Substitutions in a helical minibinder against a ferritin-like protein

The binder covers a broad, mostly helical surface of a ferritin-like domain-containing protein from Enterobacteriaceae. Leucines, isoleucines and alanines make up much of this surface, interspersed with aromatic and charged residues, and a short loop contributes a tyrosine. The 92-residue minibinder lays three helices and a connecting loop across it.

Target sequence: HRALSEHKTLSISWSHYLEGLIEEANEVIESTEKNEVRDAALIAAAQKVEHYEIASYGTLATLAEQLGYRKAAKLLKETLEEEKATDIKLTDLAINNVNKKAENKA

Starting binder sequence: QDRSIKTIAAVLNITFNKDSGKLTEDEFEEIKSLIREEAEEQKKPKPGSDDDEEIYNEVAAEFLSMLEEIHVELQKFYKKRQRIYERLLENQ

Computed backbone of the complex, before any changes:
């Protein structure tokens, strides 16, 4: 029953976190002018979502392995690796956006 | 203007591409099926084991409940995120 207690805690915490991310994204859209600053904020918001997915699938994969669900754990780990690759792509996009700002300073 | 549209399109492509690792409904059902199958295999007698068969059912049910709740919450989040990005494109 430890798994049930952890499940309830995870669900409540992540639900509130997701709602906060959505509200943050709305504020960026409504208050930020359409420019490089808004683009950077959108990339950051998208990256926060990917970090939540990494944590969620990582927890599920780890628990599945500990519980002996070997085949299920393999599929969850494959999904986890794809989410990590998405995070790298978003990081690269953010770096390119920062480089464009540095060039504009000149 | 064109620069902002390209960035939004890149974010959408990166975050909604199936290659980004999001579970499809088929993959979700397959994972649930595998968990049920593997829990059933755990019930089989093992040399030297006195495991309570019902514990394997309880653990599997708890894990499946957690898996499904996370999956449902992620699907709600993806729908809200999609609407936010669509509004952003409309305001370009």
């Amino acid at each position: 029953h430890r798994a049930l207690s952890e499940h309830k805690t995870l669900s409540i915490s992540w639900s509130h976190y997701l709602e906060g991310l959505i509200e943050e994204a709305n504020e960026v859209i409504e208050s930020t002018e359409k420019n490089e600053v808004r683009d950077a904020a959108l990339i950051a918001a998208a990256q926060k979502v990917e970090h939540y997915e990494i944590a969620s699938y990582g927890t599920l994969a780890t628990l599945a392995e500990q519980l002996g669900y070997r085949k299920a754990a393999k599929l969850l780990k494959e999904t986890l690796e794809e989410e990590k690759a998405t995070d790298i792509k978003l990081t690269d996009l953010a770096i390119n956006n920062v480089n464009k700002k540095a060039e504009n300073k000149a | 203007q064109d620069r902002s549209i390209k960035t939004i399109a890149a974010v959408l492509n990166i975050t909604f591409n199936k290659d980004s690792g999001k579970l499809t409904e088929d993959e979700f059902e397959e994972i649930k099926s595998l968990i049920r199958e593997e829990a059933e295999e755990q019930k089989k007698p093992k040399p030297g084991s006195d495991d309570d068969e019902e514990i394997y059912n309880e653990v599997a049910a708890e894990f499946l409940s957690m898996l499904e709740e996370i999956h449902v919450e992620l699907q709600k989040f993806y729908k809200k995120r999609q609407r936010i990005y669509e509004r952003l494109l409309e305001n370009q």

The structures and binding outcomes described here are all computed, with no experimental measurement behind them. Each mutant is made from the template, meaning the best design so far, and is compared with it. Substitutions are always in the binder.

1. Changing isoleucine 35 to asparagine leaves computed binding about the same. In helix 2, the isoleucine rests against target Tyr69 and Ala72, whereas the polar amide keeps only Tyr69. Nearby contacts shift both ways, with binder Tyr56 engaging target Leu67 as binder Gln42 lets go, so gains may offset losses. The starting design remains the template.

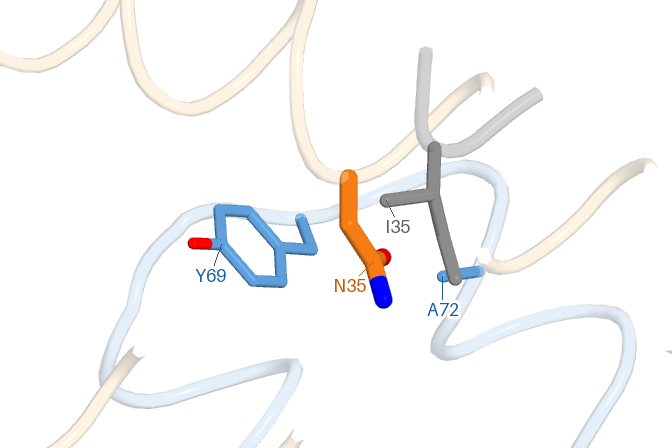
Isoleucine 35 to asparagine beside target Tyr69 and Ala72, with the old side chain gray, the new one orange and target residues blue. Throughout, dashed lines are the polar contacts of just the one model drawn; the text goes by what most predictions agree on, which may be fewer bonds.

2. With tyrosine 56 to arginine, predicted affinity holds steady. Either side chain at this helix 3 position only grazes target Tyr69, so there is probably little to lose by trading the ring for a charge.

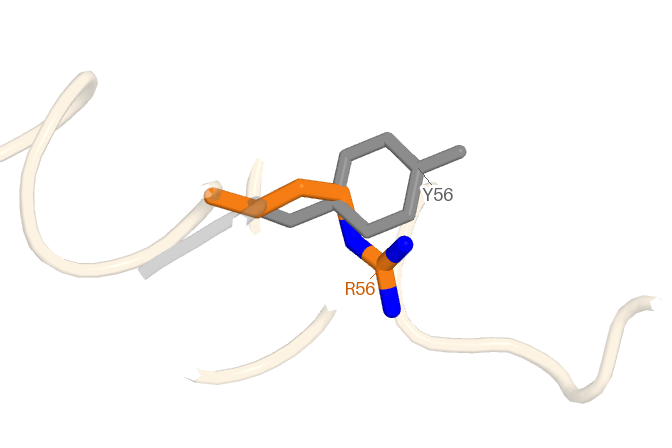
Tyrosine 56 to arginine, with no target residue near enough to be drawn.

3. Lysine 22 to methionine is neither favored nor disfavored by the calculation. This loop residue gives up its salt bridge to target Glu50 but retains a backbone hydrogen bond with target Glu83. The ion pair seems dispensable here, perhaps because its attraction only just repays the cost of displacing water from the charges.

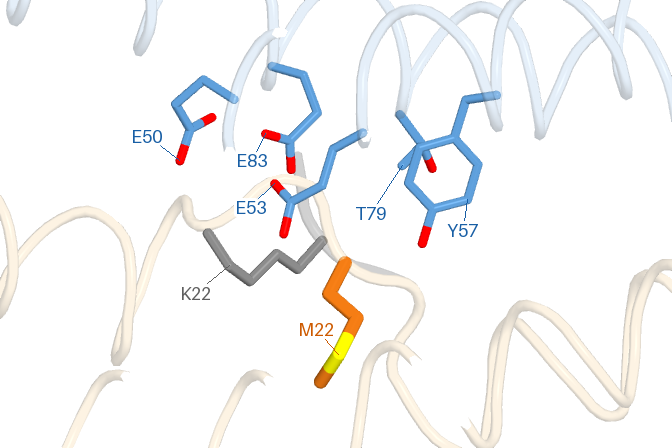
Lysine 22 to methionine among target Glu50, Glu53, Tyr57, Thr79 and Glu83.

4. Valine 59 to threonine brings a predicted gain. Threonine has nearly the shape of valine, so it preserves the helix 3 contact with target Leu67, while its hydroxyl allows a new hydrogen bond to target His1. Elsewhere, binder Ile8 meets target Leu42, and binder Lys22 adds salt bridges to target Glu53 and Glu83. Adding a polar bond without sacrificing packing is a plausible reason, although the distant changes may contribute. This mutant becomes the template.

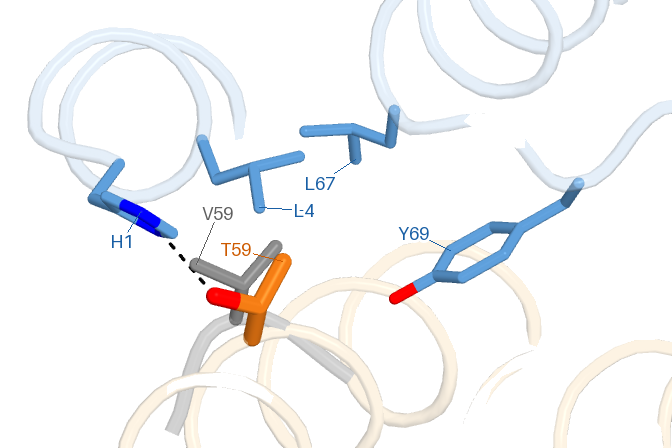
Valine 59 to threonine with target His1, Leu4, Leu67 and Tyr69.

5. Substituting leucine 74 to phenylalanine makes no real difference to computed binding. From helix 3, the ring keeps the leucine's contacts with target Tyr52 and Glu53 and extends to Leu18 and Ser56. Binder Ile8 loses target Leu42, however, and the wider local reach yields no net benefit.

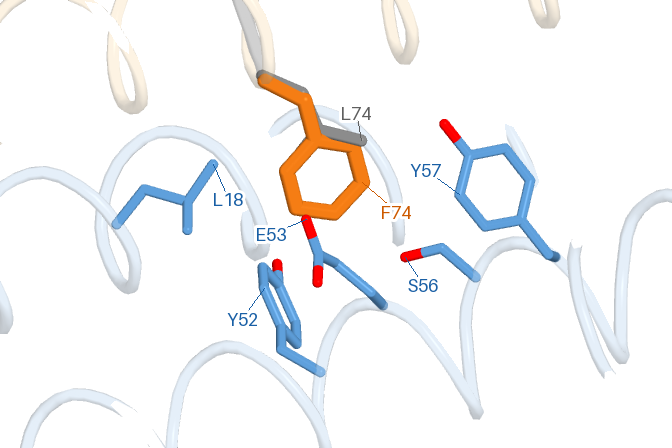
Leucine 74 to phenylalanine near target Leu18, Tyr52, Glu53, Ser56 and Tyr57.

6. Serine 4 to glutamate, leucine 23 to phenylalanine and isoleucine 84 to threonine together leave predicted affinity level. In helix 1, Glu4 trades a hydrogen bond to target Asp39 for a salt bridge to target Arg38, but its charge now sits near that aspartate. In the loop, Phe23 adds target Leu76, while in helix 3, Thr84 largely withdraws from target Ile22, Asn26 and Ile29. These effects may cancel.

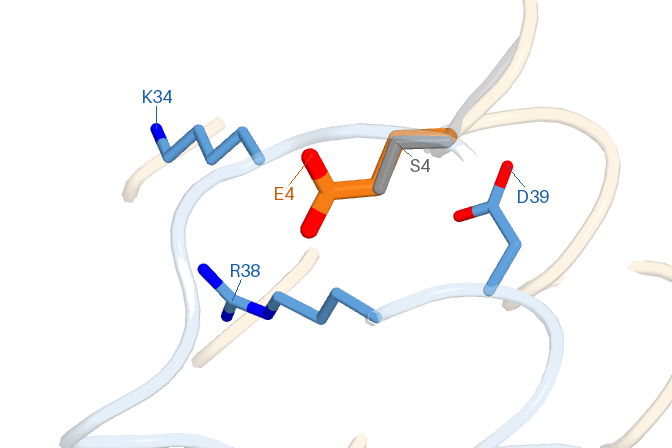
Serine 4 to glutamate facing target Lys34, Arg38 and Asp39.

7. The next mutant combines glutamine 42 to glutamate, leucine 74 to lysine and arginine 87 to histidine, and predicted affinity falls sharply. Glu42, whose side chain cannot donate a hydrogen bond, loses the link to the backbone of target Leu67, and His87 loses the bond to target Asn26. Lys74 pairs with target Glu83 but puts a charge where leucine lay against target Tyr52. The binder loop also loses polar links to target Glu53, Glu83 and Thr86. The lysine may be competing with that loop, though no substitution can be blamed alone.

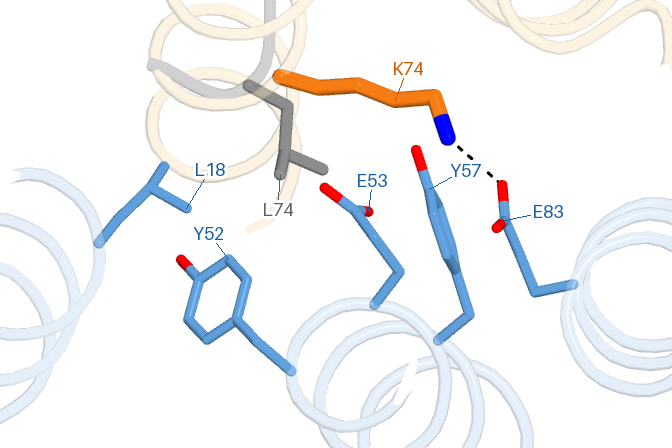
Leucine 74 to lysine amid target Leu18, Tyr52, Glu53, Tyr57 and Glu83.

8. Computed binding is essentially unchanged by glutamine 42 to leucine. This helix 2 position exchanges its hydrogen bond to the backbone of target Leu67 for nonpolar contact with target Tyr69. The bond therefore appears replaceable, at least when packing takes its place.

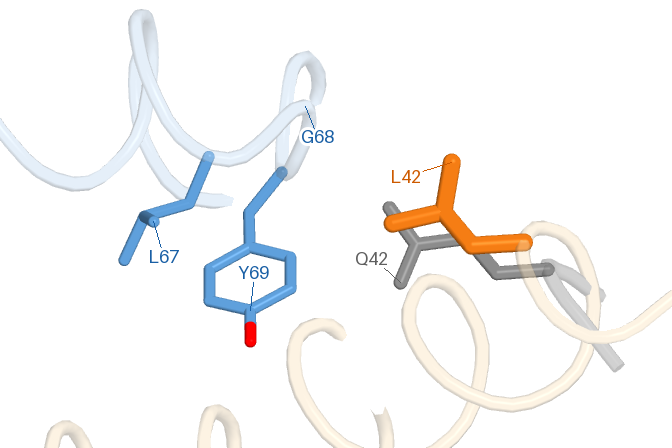
Glutamine 42 to leucine alongside target Leu67, Gly68 and Tyr69.

9. Serine 65 to tyrosine gives neither a predicted gain nor a loss. The serine in helix 3 hardly reaches target Lys8, whereas the ring lies against it. Contact with a flexible lysine may be worth little, and binder Glu73 meanwhile slips away from target Ser15.

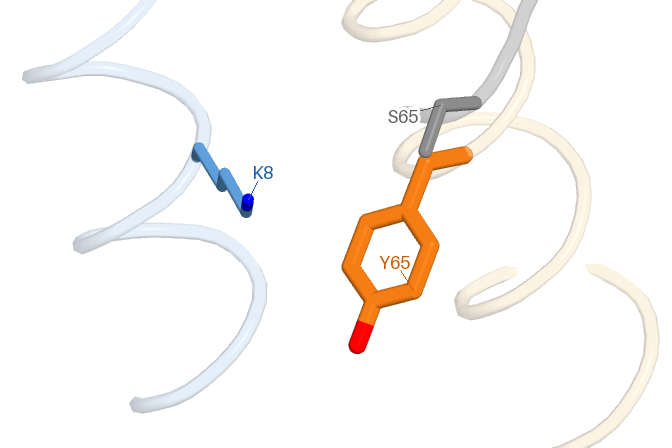
Serine 65 to tyrosine next to target Lys8.

10. With glutamate 62 to arginine, arginine 81 to glutamine and isoleucine 84 to methionine, all in helix 3, computed binding goes up. Residue 62 still leans on target Leu4, and residue 81 remains only loosely in touch with target Ala46 and Val49. Met84 keeps target Ile29 and exchanges Ile22 and Asn26 for Ala25. Binder Gly21 gains a backbone hydrogen bond with target Glu82 and binder Leu74 meets target Tyr57, though some helix 1 and loop contacts disappear. Flexible methionine may suit its nonpolar patch, but the contributions cannot be separated. All three substitutions pass into the template.

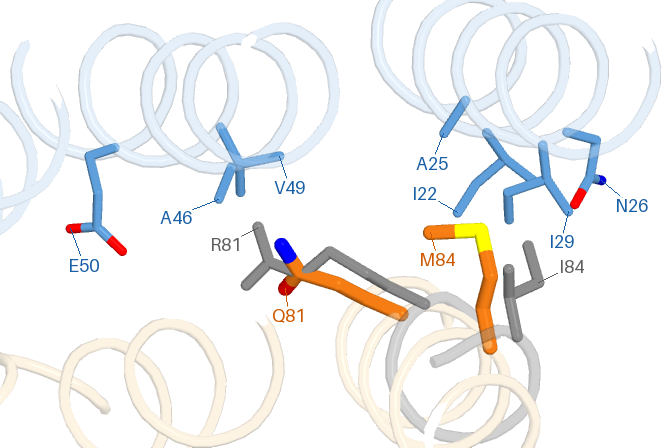
Isoleucine 84 to methionine and arginine 81 to glutamine with target Ile22, Ala25, Asn26, Ile29, Ala46, Val49 and Glu50.

11. Trimming leucine 88 to alanine leaves predicted affinity about where it was. Near the end of helix 3, the methyl group still touches target Ile29 but no longer reaches Leu42. Binder Ile8 picks up that target leucine, which may compensate.

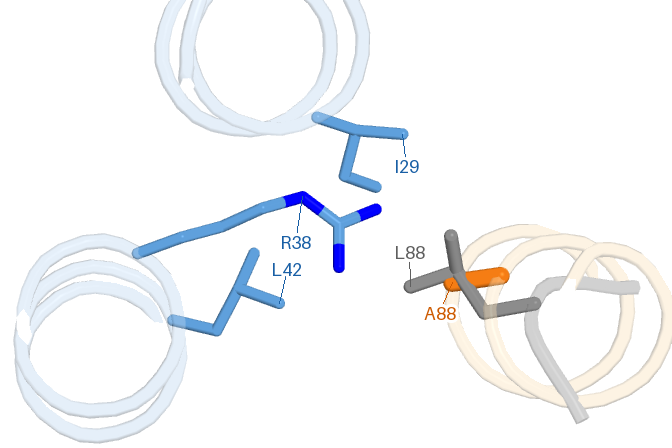
Leucine 88 to alanine near target Ile29, Arg38 and Leu42.

12. The calculation is indifferent to isoleucine 70 to glutamate. This helix 3 residue loses target Trp14, stays against Leu60, and forms hydrogen bonds to target Tyr52 and Ser56. Those hydroxyl partners probably offset the cost of bringing a carboxylate into the interface.

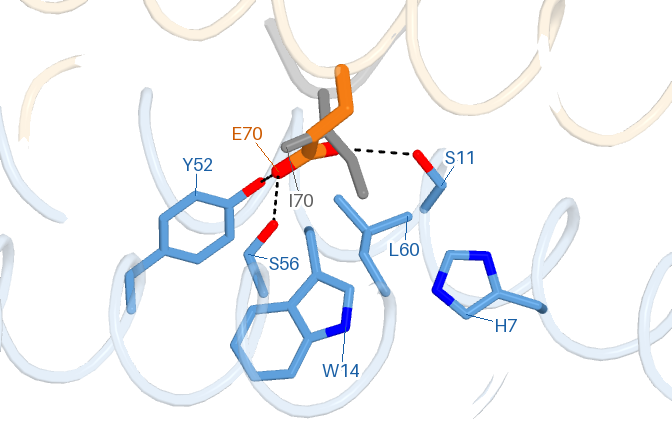
Isoleucine 70 to glutamate among target Trp14, Tyr52, Ser56 and Leu60.

13. Glutamate 30 to arginine reverses a charge in helix 2 without appreciably moving computed binding. Both side chains lie along target Leu75, suggesting that their aliphatic stems supply the contact and the charged tips matter little.

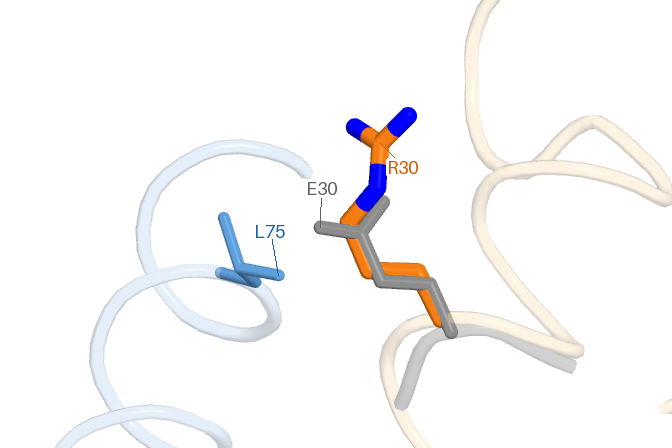
Glutamate 30 to arginine beside target Leu75.

14. Leucine 34 to tryptophan, phenylalanine 63 to glutamate and leucine 67 to methionine produce a large predicted loss. Binder Trp34 and Met67 keep the partners of the leucines they replace. Binder Phe63, however, sits in a hydrophobic patch formed by target Leu60, Leu63, Ala64, Leu67 and Tyr69, and glutamate retains only Leu67. Replacing that helix 3 ring with a charge is the likeliest cause, although it is not tested alone. Unlike the glutamate at binder position 70, this one finds no hydrogen bond partners.

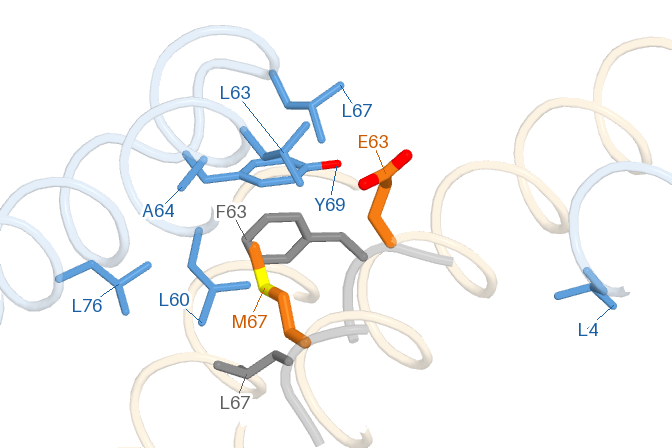
Phenylalanine 63 to glutamate and leucine 67 to methionine opposite target Leu60, Leu63, Ala64, Leu67 and Tyr69.

15. On changing valine 11 to leucine, predicted affinity increases. The valine touches target Ile43, whereas the longer leucine spans target Leu42 and Leu93. Binder Ser4 gains a hydrogen bond to target Arg38, while binder Thr7 loses target Ile43 and binder Tyr85 and Leu88 release target Leu42. Leucine may seat helix 1 better by bridging these nonpolar residues, and it is also a better helix former than valine. The template now takes on Leu11.

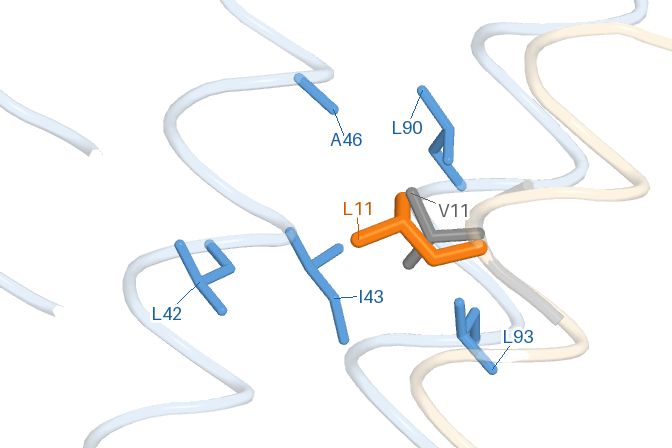
Valine 11 to leucine with target Leu42, Ile43, Ala46, Leu90 and Leu93.

16. The combination of lysine 22 to serine, isoleucine 35 to leucine and phenylalanine 77 to isoleucine is disfavored by the calculation. Ser22 loses the salt bridge to target Glu50 while gaining a backbone bond with target Glu83, and Leu35 loses target Ala72. In helix 3, Ile77 holds target Leu18 and Val49 but falls short of Ile22. Earlier mutants tolerate losing the Glu50 and Ala72 contacts, so suspicion falls on the missing ring, although the losses could be cumulative.

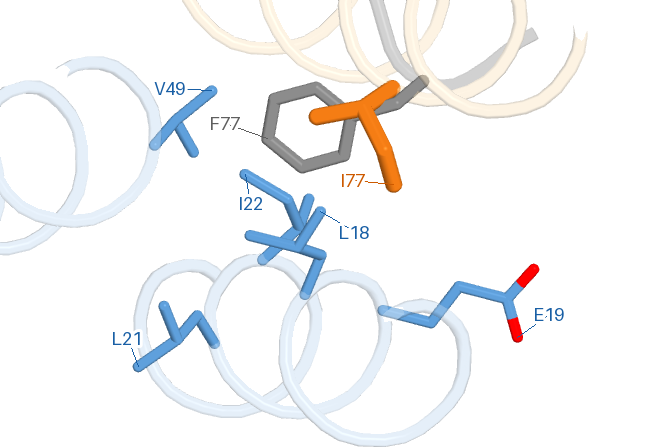
Phenylalanine 77 to isoleucine near target Leu18, Leu21, Ile22 and Val49.

17. Glutamine 1 to asparagine has no notable effect on predicted affinity. Neither amide makes a lasting contact with the target from the binder's N-terminus, so shortening the side chain presumably changes little.

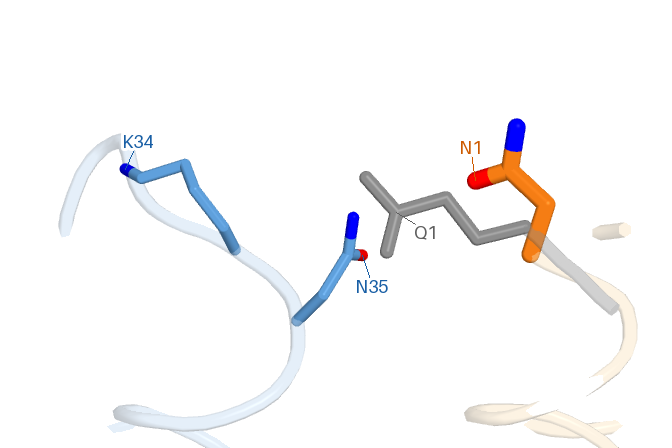
Glutamine 1 to asparagine with target Lys34 and Asn35.

18. After tyrosine 78 to phenylalanine, computed binding stays much the same. Removing the hydroxyl ends a hydrogen bond from helix 3 to target Glu53, but the ring still rests on that residue. The bond apparently adds little, and the template keeps its tyrosine.

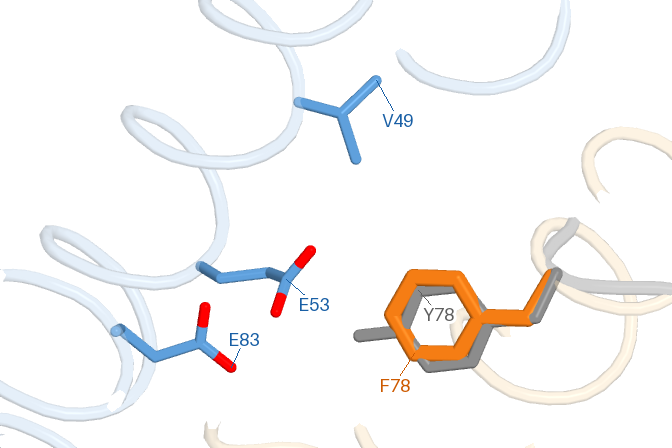
Tyrosine 78 to phenylalanine beside target Val49, Glu53 and Glu83.

The best design is mutant 15, which shows a large predicted gain over the start and has a confidently modelled interface. It carries valine 11 to leucine, valine 59 to threonine, glutamate 62 to arginine, arginine 81 to glutamine and isoleucine 84 to methionine.

Final binder sequence: QDRSIKTIAALLNITFNKDSGKLTEDEFEEIKSLIREEAEEQKKPKPGSDDDEEIYNETAARFLSMLEEIHVELQKFYKKQQRMYERLLENQ

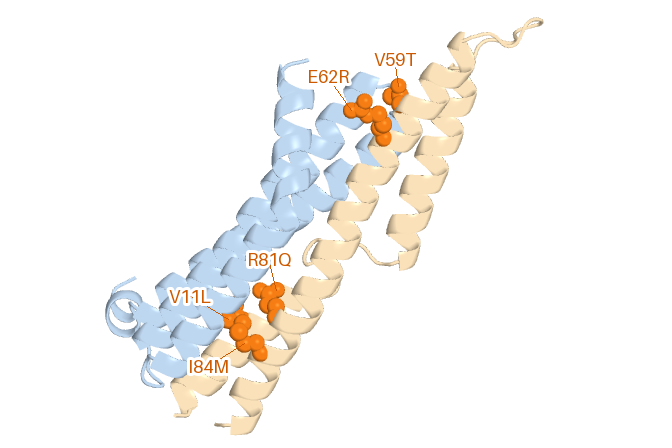
The whole final complex, with the target pale blue, the binder pale orange and side chains that differ from the start shown as orange spheres.

Against this target, the predictions favor hydrophobic packing supported by well-placed polar groups. Along binder helix 3, they favor keeping phenylalanine at position 63, against the target patch from Leu60 to Tyr69, and at 77, against target Leu18, Ile22 and Val49, though both inferences come from combined substitutions. Binder position 74 accepts leucine or phenylalanine. The clearest preferences are for leucine at binder position 11, spanning target Leu42 and Leu93, and threonine at 59, beside target Leu67, although its hydrogen bond to target His1 does not persist in the final model. Binder Arg62, Gln81 and Met84 are favored as a set.

Binder Ile14 and Ile31 cover further target leucines, and binder Glu38 bonds to the target backbone from Arg70 to Ala72, but none is varied here. Binder positions 1, 30, 56, 65 and 88 tolerate the substitutions tried, and an extra contact alone does not ensure a predicted gain. The main thing the predictions suggest avoiding is a charge in place of a packed hydrophobic side chain at binder position 63 or 74. Glutamate is tolerated at binder position 70, where target hydroxyls can meet it, but brings no predicted advantage.